The target is the DNA/RNA-binding protein Alba-like domain-containing protein of Trichomonas vaginalis.

Target sequence: MEVVNVKQHTQMKTLIEYCEKRIDSDNSPGITIVGEEKAVNKAISIAEILKNKYSLIETTTLEESVAKNEPKLTIYLKKTQNSK

Starting binder: MNAVEAVEAMLDFILRHAETLAKADEIDLEEPKEAMEFIKELVQSTDSPADKKKYVLGALSSAYAVLDNADVLSDEDVKEAEEIKAELEKLMQ

Co-folded model of the target and the binder:
Amino acid sequence: MEVVNVKQHTQMKTLIEYCEKRIDSDNSPGITIVGEEKAVNKAISIAEILKNKYSLIETTTLEESVAKNEPKLTIYLKKTQNSK
Amino acid sequence: MNAVEAVEAMLDFILRHAETLAKADEIDLEEPKEAMEFIKELVQSTDSPADKKKYVLGALSSAYAVLDNADVLSDEDVKEAEEIKAELEKLMQ
């Protein structure tokens, strides 16, 4: 499953288009979106937008510590139909 | 402050200061605005505590980004952002 690392300064439109191409790929089982530090909210937003456009199931892992000040979020989006 | 109020306060803060923050190259004005409005709708509609923590974490990451470039904001605006950040931090515990 391909991993897309969301960076703070990368435009969401560019990331969404990339993710859509990977989701539309014949052999892709889905996509993994990783948001770190300042990009966590952007990663959440991208995942929710993709779930609204495609039949995807989200499994999300929160790897954050408020005390560390470096939150990390890993979002697994798996296709539900016409894919294995 | 509850999770919905804190997330909305942070997103509203960013939307109010979007032009200033975009000049600092911290937040892309076009994309964050649309995504933030979408997240505001989601946080209002969810009953899941786990989903609320996800949105709180997202808002907290935005607060870190804002405060890393606080020099583009007035002292009063920085204080407001720090207060919202503190509320978000409490909600992650």
């Amino acid at each position: 499953m391909e991993v897309v690392n969301v960076k703070q300064h990368t435009q969401m439109k560019t990331l969404i288009e990339y993710c859509e191409k990977r989701i539309d790929s014949d052999n892709s089982p889905g996509i993994t979106i990783v948001g770190e530090e300042k990009a966590v909210n952007k990663a959440i937003s991208i995942a929710e937008i993709l779930k609204n456009k495609y039949s995807l199931i989200e499994t999300t892992t929160l790897e954050e510590s408020v005390a560390k000040n470096e939150p990390k979020l890993t979002i697994y989006l798996k296709k539900t139909q016409n894919s294995k | 402050m509850n999770a919905v109020e804190a997330v909305e306060a942070m997103l509203d803060f960013i939307l109010r200061h979007a032009e200033t923050l975009a000049k600092a190259d911290e937040i892309d004005l076009e994309e964050p605005k649309e995504a933030m409005e979408f997240i505001k709708e989601l946080v209002q509609s969810t009953d899941s505590p786990a989903d609320k923590k996800k949105y709180v974490l997202g808002a907290l990451s935005s607060a870190y980004a804002v405060l890393d470039n606080a020099d583009v904001l007035s002292d009063e605006d920085v204080k407001e952002a720090e207060e919202i950040k503190a509320e978000l931090e409490k909600l992650m515990q």

All structures and outcomes here are computed, not measured, and each effect comes from comparing predicted interfaces.

The first round changes the binder's L to I at position 11, E to I at 31 and F to Y at 38. L11 grazes target N41. On helix 2, E31 touches target Q11 and hydrogen-bonds to the M12 backbone, while F38 rests on target E48, I49 and N52. In effect, the mutations leave predicted binding where it was, and the starting design remains the baseline. I31 gives up its hydrogen bond and Y38 gains one to target N52, so loss and gain may cancel.

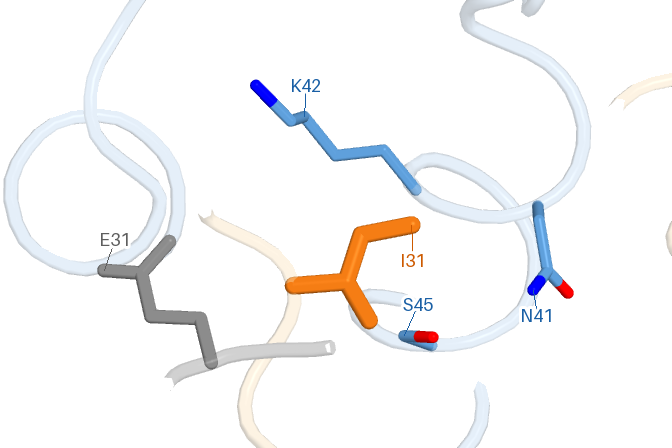
E to I at 31 near target N41, K42 and S45, the old binder overlaid on the new pose, with the old side chain gray, the new orange and target residues blue. Only one of the repeated predictions is pictured each time, with dashes for its possible hydrogen bonds; only those that persist from model to model count as bonds in the text.

Next come E to I at position 26, M to Q at 36 and E to R at 89. Binder E26 and M36 brush target H9 and N41 respectively, and E89 has no steady partner. Swapped into the baseline, the mutations do not alter predicted binding and are dropped. The new residues make faint contacts at most, suggesting that these positions contribute little.

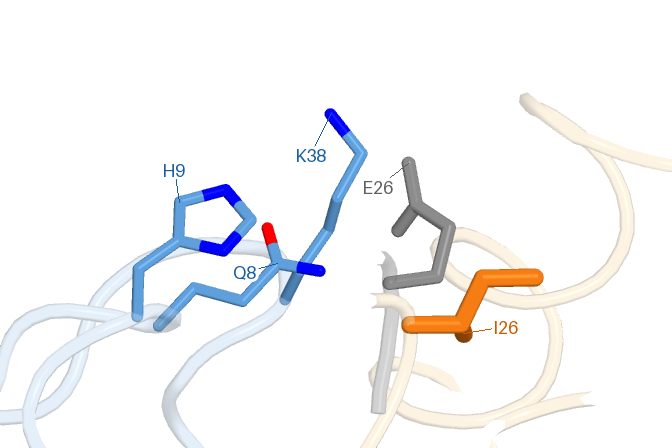
E to I at 26, with target Q8, H9 and K38.

The third round tries S to R at position 61, where the helix 3 serine touches target K38 and V40 and hydrogen-bonds to the N41 backbone. With arginine, the binder is expected to bind far less tightly, and the serine stays. No reliable pose emerges. A long, positive side chain probably cannot fit this close to the target, especially beside a lysine.

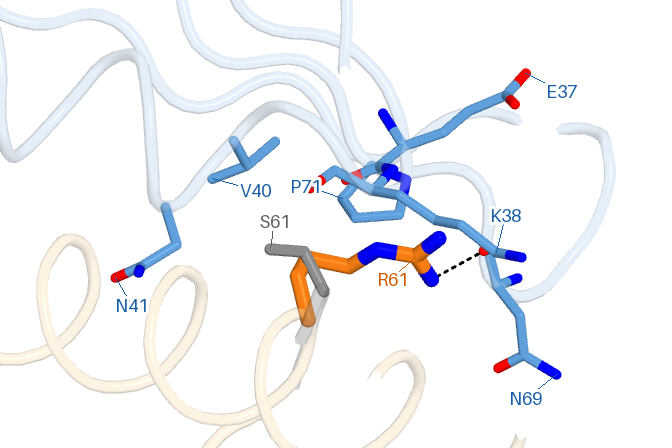
S to R at 61, with target E37, K38, V40, N41, N69 and P71.

Round four pairs L to K at position 42 with D to Y at 68. Binder L42 lies against target E48, and D68 forms a salt bridge with target K38. The pair drives predicted binding sharply down and is discarded. The modelled placement becomes uncertain, and either the altered packing or the missing salt bridge could be responsible.

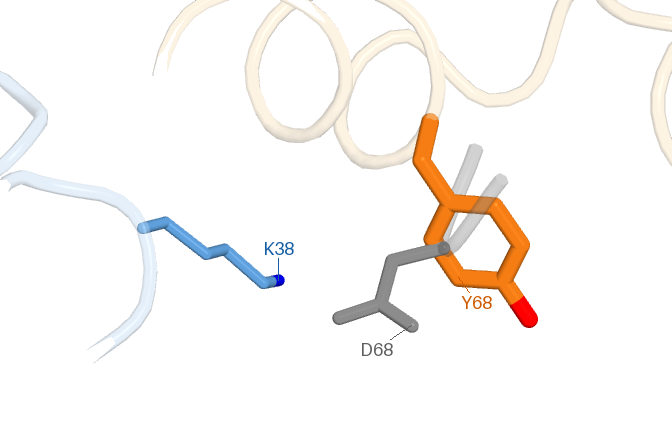
D to Y at 68 near target K38, overlaid on the earlier pose.

Round five makes I to L at position 39 and S to K at 45, both on helix 2. Binder I39 touches target S45, whereas the binder's own S45 has no lasting contact. Predicted binding is unaffected, so the baseline stands. L39 leans on target I44 instead, apparently an even exchange, and the new lysine finds no partner.

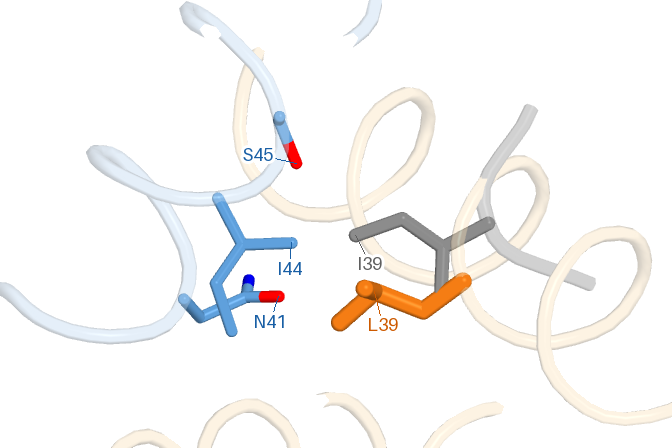
I to L at 39, with target N41, I44 and S45.

Round six combines D to P at position 25, A to L at 35 and Y to R at 64. Binder D25 and A35 skim target H9 and S45 respectively, while Y64 touches target P71 and hydrogen-bonds to N69. This variant is expected to bind about as tightly and is not kept. L35 reaches target S45 and I49, but R64 makes only glancing contacts, perhaps offsetting the added packing.

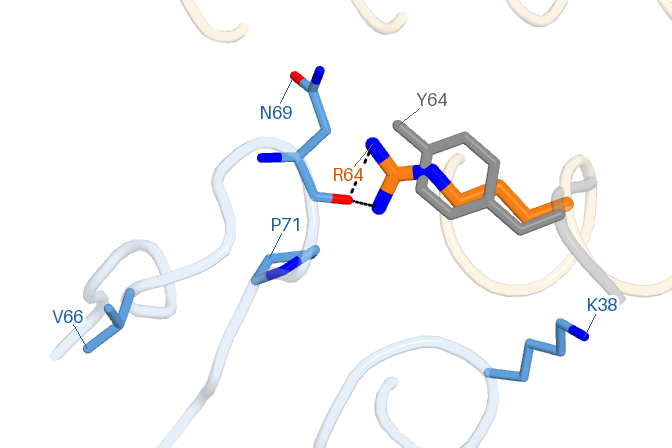
Y to R at 64, with target K38, V66, N69 and P71.

Round seven changes only L to I at position 42, the residue lying against target E48. Predicted binding falls steeply, and leucine is retained. The model finds no convincing pose. Isoleucine is just as hydrophobic but branches closer to the backbone, so leucine's shape probably matters. Its loss might also explain round four.

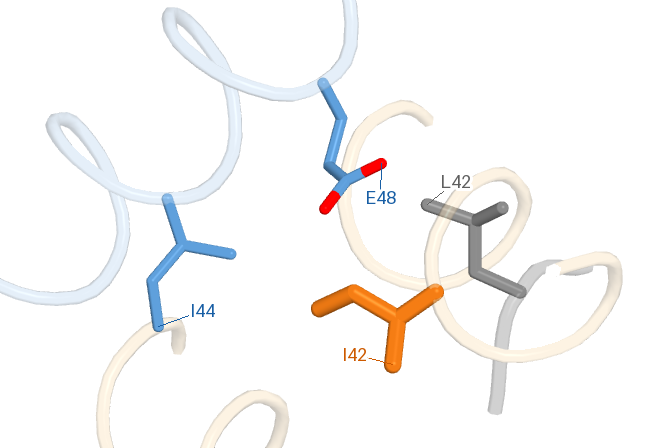
L to I at 42 near target I44 and E48, overlaid on the earlier pose.

Round eight introduces E to D at position 31 and D to L at 68, whose original side chains bond to the target's M12 backbone and K38 respectively. Placed in the baseline, the pair impairs predicted binding and is set aside. The pose is again uncertain. Since position 31 accepted isoleucine earlier, the lost salt bridge at 68 is a plausible cause, though the shorter acid at 31 may also contribute.

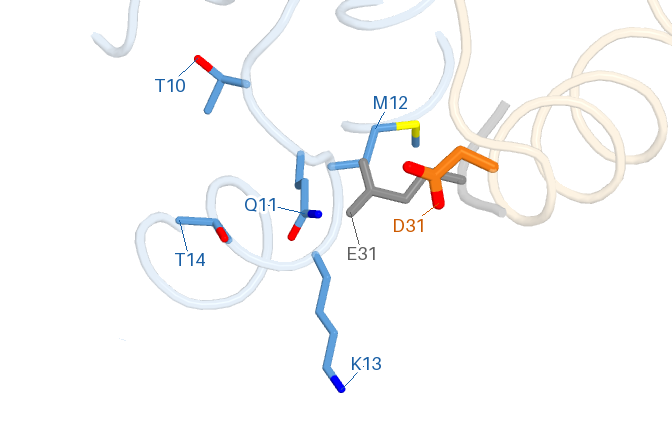
E to D at 31 near target T10, Q11, M12, K13 and T14, overlaid on the earlier pose.

Round nine tries F to Y at position 38, S to D at 48 and Y to K at 64. Binder F38 covers target E48, I49 and N52, S48 sits in a loop without steady contact, and Y64 meets target N69 and P71. The expected affinity is about the same, leaving the baseline unchanged. Y38 again hydrogen-bonds to target N52, while K64 only skims the tyrosine's partners. Tyrosine at 64 appears replaceable.

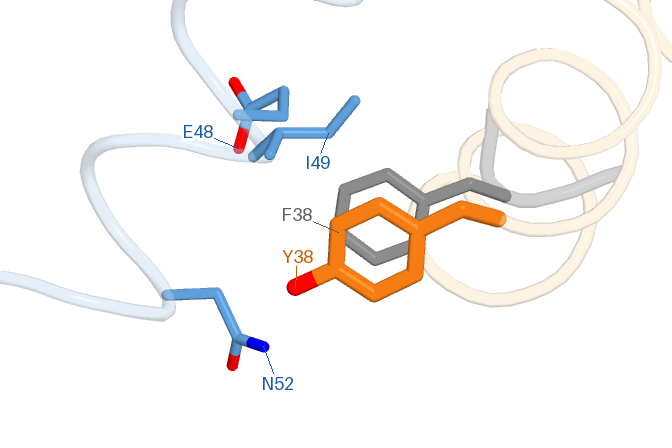
F to Y at 38, with target E48, I49 and N52.

Round ten reverses a charge on helix 4, with E to K at position 89, which has no stable target contact. The mutation moves predicted binding neither way and is dropped. Lysine finds no partner either, so the charge here probably goes unnoticed by the target.

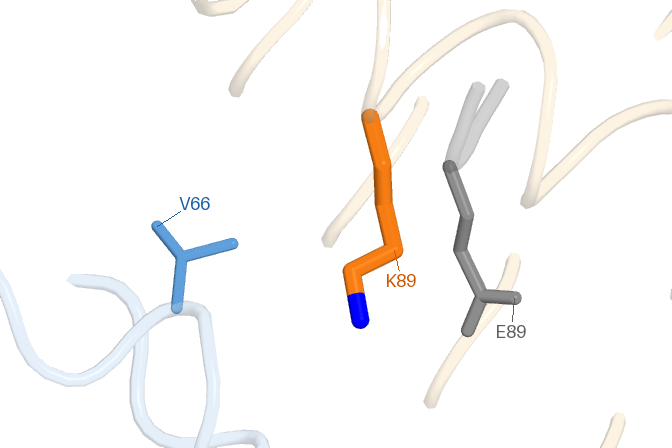
E to K at 89, with target V66.

Round eleven brings A to I at position 35, S to K at 45 and K to A at 85. Of these binder residues, only A35 reaches the target, grazing its S45. Together the mutations boost predicted binding, and all three enter the baseline. I35 nestles against target M12, N41 and K42, while the other two remain out of contact. Filling that space with a hydrophobic side chain is the likeliest explanation, although the mutation is not tested alone. Leucine, which packed toward target I49 instead, brought no net gain in its round.

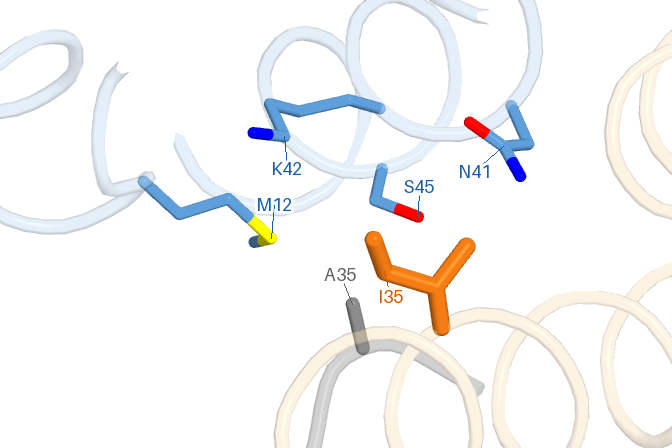
A to I at 35, with target M12, N41, K42 and S45.

Round twelve makes M to A at position 92, where the helix 4 methionine touches target L62 and V66. The binder is expected to hold just as tightly, and the baseline keeps methionine. Alanine loses both partners, suggesting that packing at this end of the binder is dispensable.

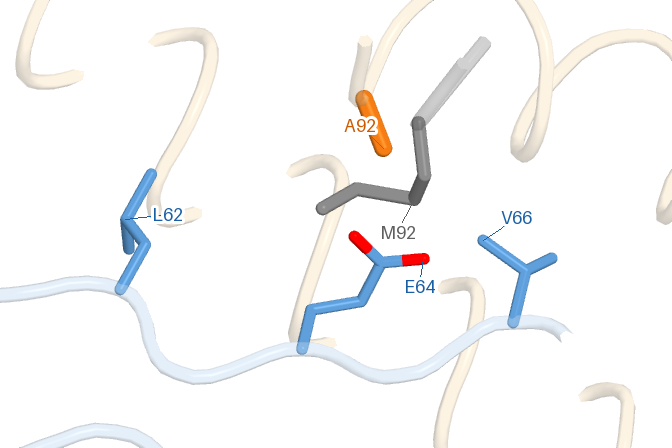
M to A at 92, with target L62, E64 and V66.

Round thirteen alters helix 3, with G to S at position 58 and A to G at 65. Binder G58 lies in light contact with target V40, N41 and I44, and A65 rests on target K38. The mutations push predicted binding downward and are rejected. S58 hydrogen-bonds to target N41, but binder I39 and S61 lose their contacts with that residue, and G65 scarcely reaches target K38. Crowding at 58 or a less stable helix with glycine at 65 could account for the decline.

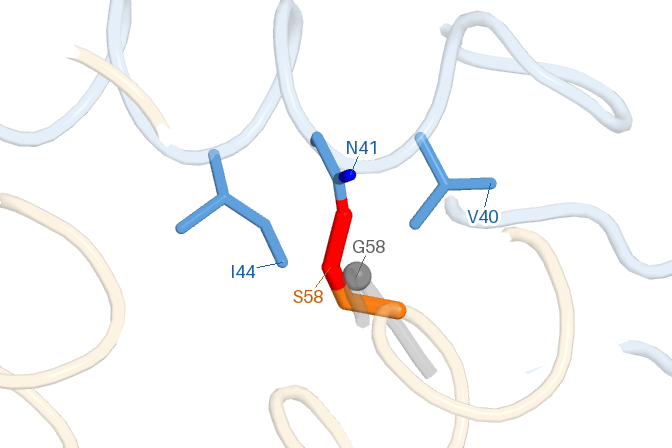
G to S at 58, with target V40, N41 and I44.

Round fourteen tests K to Y at position 54. This helix 3 lysine lies along target I44 and L73 and forms salt bridges with target E48 and E58, despite the like charge of target K51 nearby. The substitution severely impairs predicted binding, so lysine stays. No dependable pose is found. Tyrosine offers hydrophobic surface, but it presumably fits poorly and cannot balance the acids.

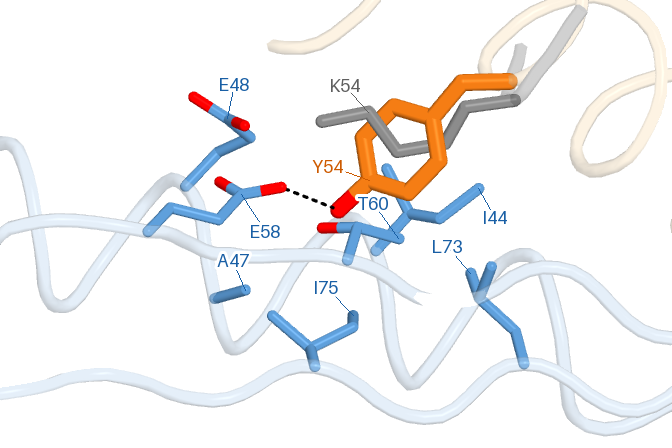
K to Y at 54, with target I44, A47, E48, E58, T60, L73 and I75.

Round fifteen makes L to F at position 57, where the helix 3 leucine touches target V40, L62, P71 and L73. With phenylalanine, the binder is expected to bind more tightly, and this becomes the baseline. The ring keeps those partners and adds target E63 and K72, probably covering this hydrophobic patch on the strands more fully. Elsewhere some hydrogen bonds disappear, while binder D25 gains a salt bridge to target K38.

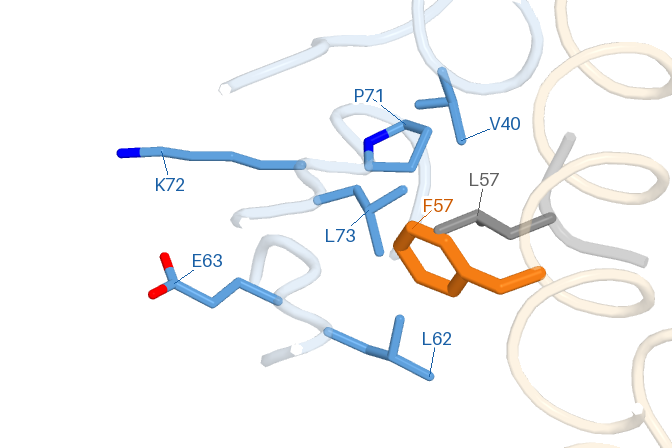
L to F at 57, with target V40, L62, E63, P71, K72 and L73.

Round sixteen combines D to K at position 25, E to F at 31 and F to Y at 57. Binder D25 and E31 now pair with target K38 and K42 respectively, E31 also bonds to the target M12 backbone, and F57 covers the hydrophobic patch. Predicted binding plunges, and none of the mutations is kept. With no trustworthy pose, the cause is unresolved: the set removes salt bridges, puts lysine near lysine and may bury a hydroxyl among nonpolar groups.

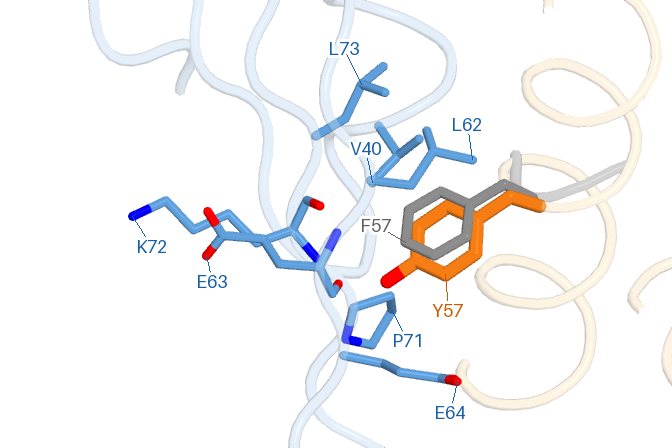
F to Y at 57 near target V40, L62, E63, E64, P71, K72 and L73, overlaid on the earlier pose.

Round seventeen tries F to M at position 57, replacing the ring that spans target V40, L73 and their neighbors. The change weakens predicted binding, so phenylalanine remains. Methionine touches target L62, E64 and P71 but loses V40 and L73. As with leucine, hydrophobic character alone seems to achieve less than a broad, flat ring.

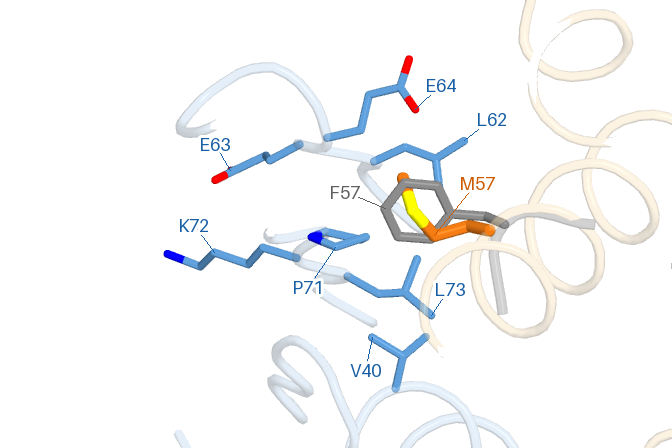
F to M at 57, with target V40, L62, E63, E64, P71, K72 and L73.

Round eighteen makes L to A at position 29 and F to L at 38, both on helix 2. Binder L29 has no steady target contact, and F38 now lies on target S45, E48 and I49. The variant is expected to bind more tightly, and both mutations join the baseline. L38 keeps only target S45, but binder D25, I27 and I35 gain contacts with target Q8, H9 and S45 respectively. The smaller side chains may let this region settle more closely, though their effects cannot be separated.

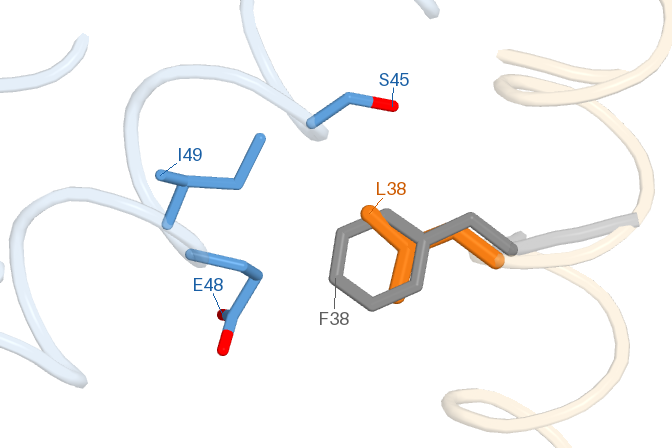
F to L at 38, with target S45, E48 and I49.

Round nineteen changes H to N at position 17, L to F at 38 and Q to R at 44. Of these binder residues, only L38 has a steady partner, target S45. The mutations lower predicted binding and are discarded. F38 regains target E48 and I49, but binder I27 and I35 lose their recently gained contacts, and D25 loses its salt bridge. This fits a preference for leucine at 38, although the other mutations may contribute.

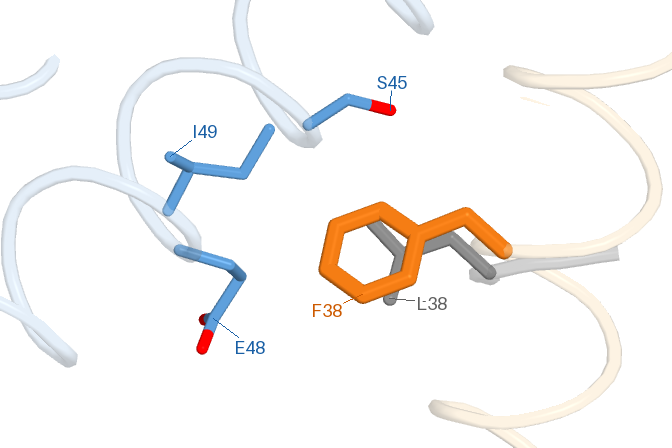
L to F at 38, with target S45, E48 and I49.

The best design is the baseline from round eighteen, predicted to bind far better than the start. It carries L to A at 29, A to I at 35, F to L at 38, S to K at 45, L to F at 57 and K to A at 85.

Final binder: MNAVEAVEAMLDFILRHAETLAKADEIDAEEPKEIMELIKELVQKTDSPADKKKYVFGALSSAYAVLDNADVLSDEDVKEAEEIAAELEKLMQ

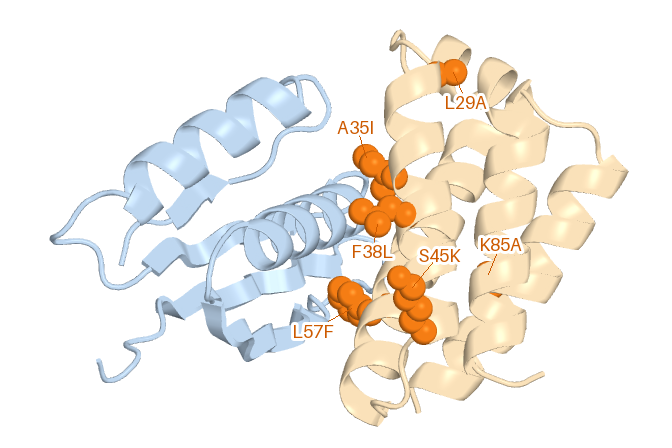
The final complex, with the target pale blue, the binder pale orange and side chains that differ from the start as orange spheres.

The predictions favor an interface carried by binder helices 2 and 3. On helix 3, they call for phenylalanine at 57 over target V40, L62, P71 and L73, lysine at 54 between target E48 and E58, and a small residue such as serine at 61. On helix 2, they favor leucine at 42 against target E48. With less certainty, since these positions changed alongside others, they also favor isoleucine at 35, leucine at 38, glycine at 58, alanine at 65, and acids at 25, 31 and 68, which can pair with the target's K38 or K42.

The clearest things to avoid are arginine at 61, tyrosine at 54, isoleucine at 42 and methionine at 57. Binder positions 64, 89 and 92 appear tolerant. Overall, the modelled target responds more to how a side chain fits among its neighbors than to added bulk or an extra hydrogen bond.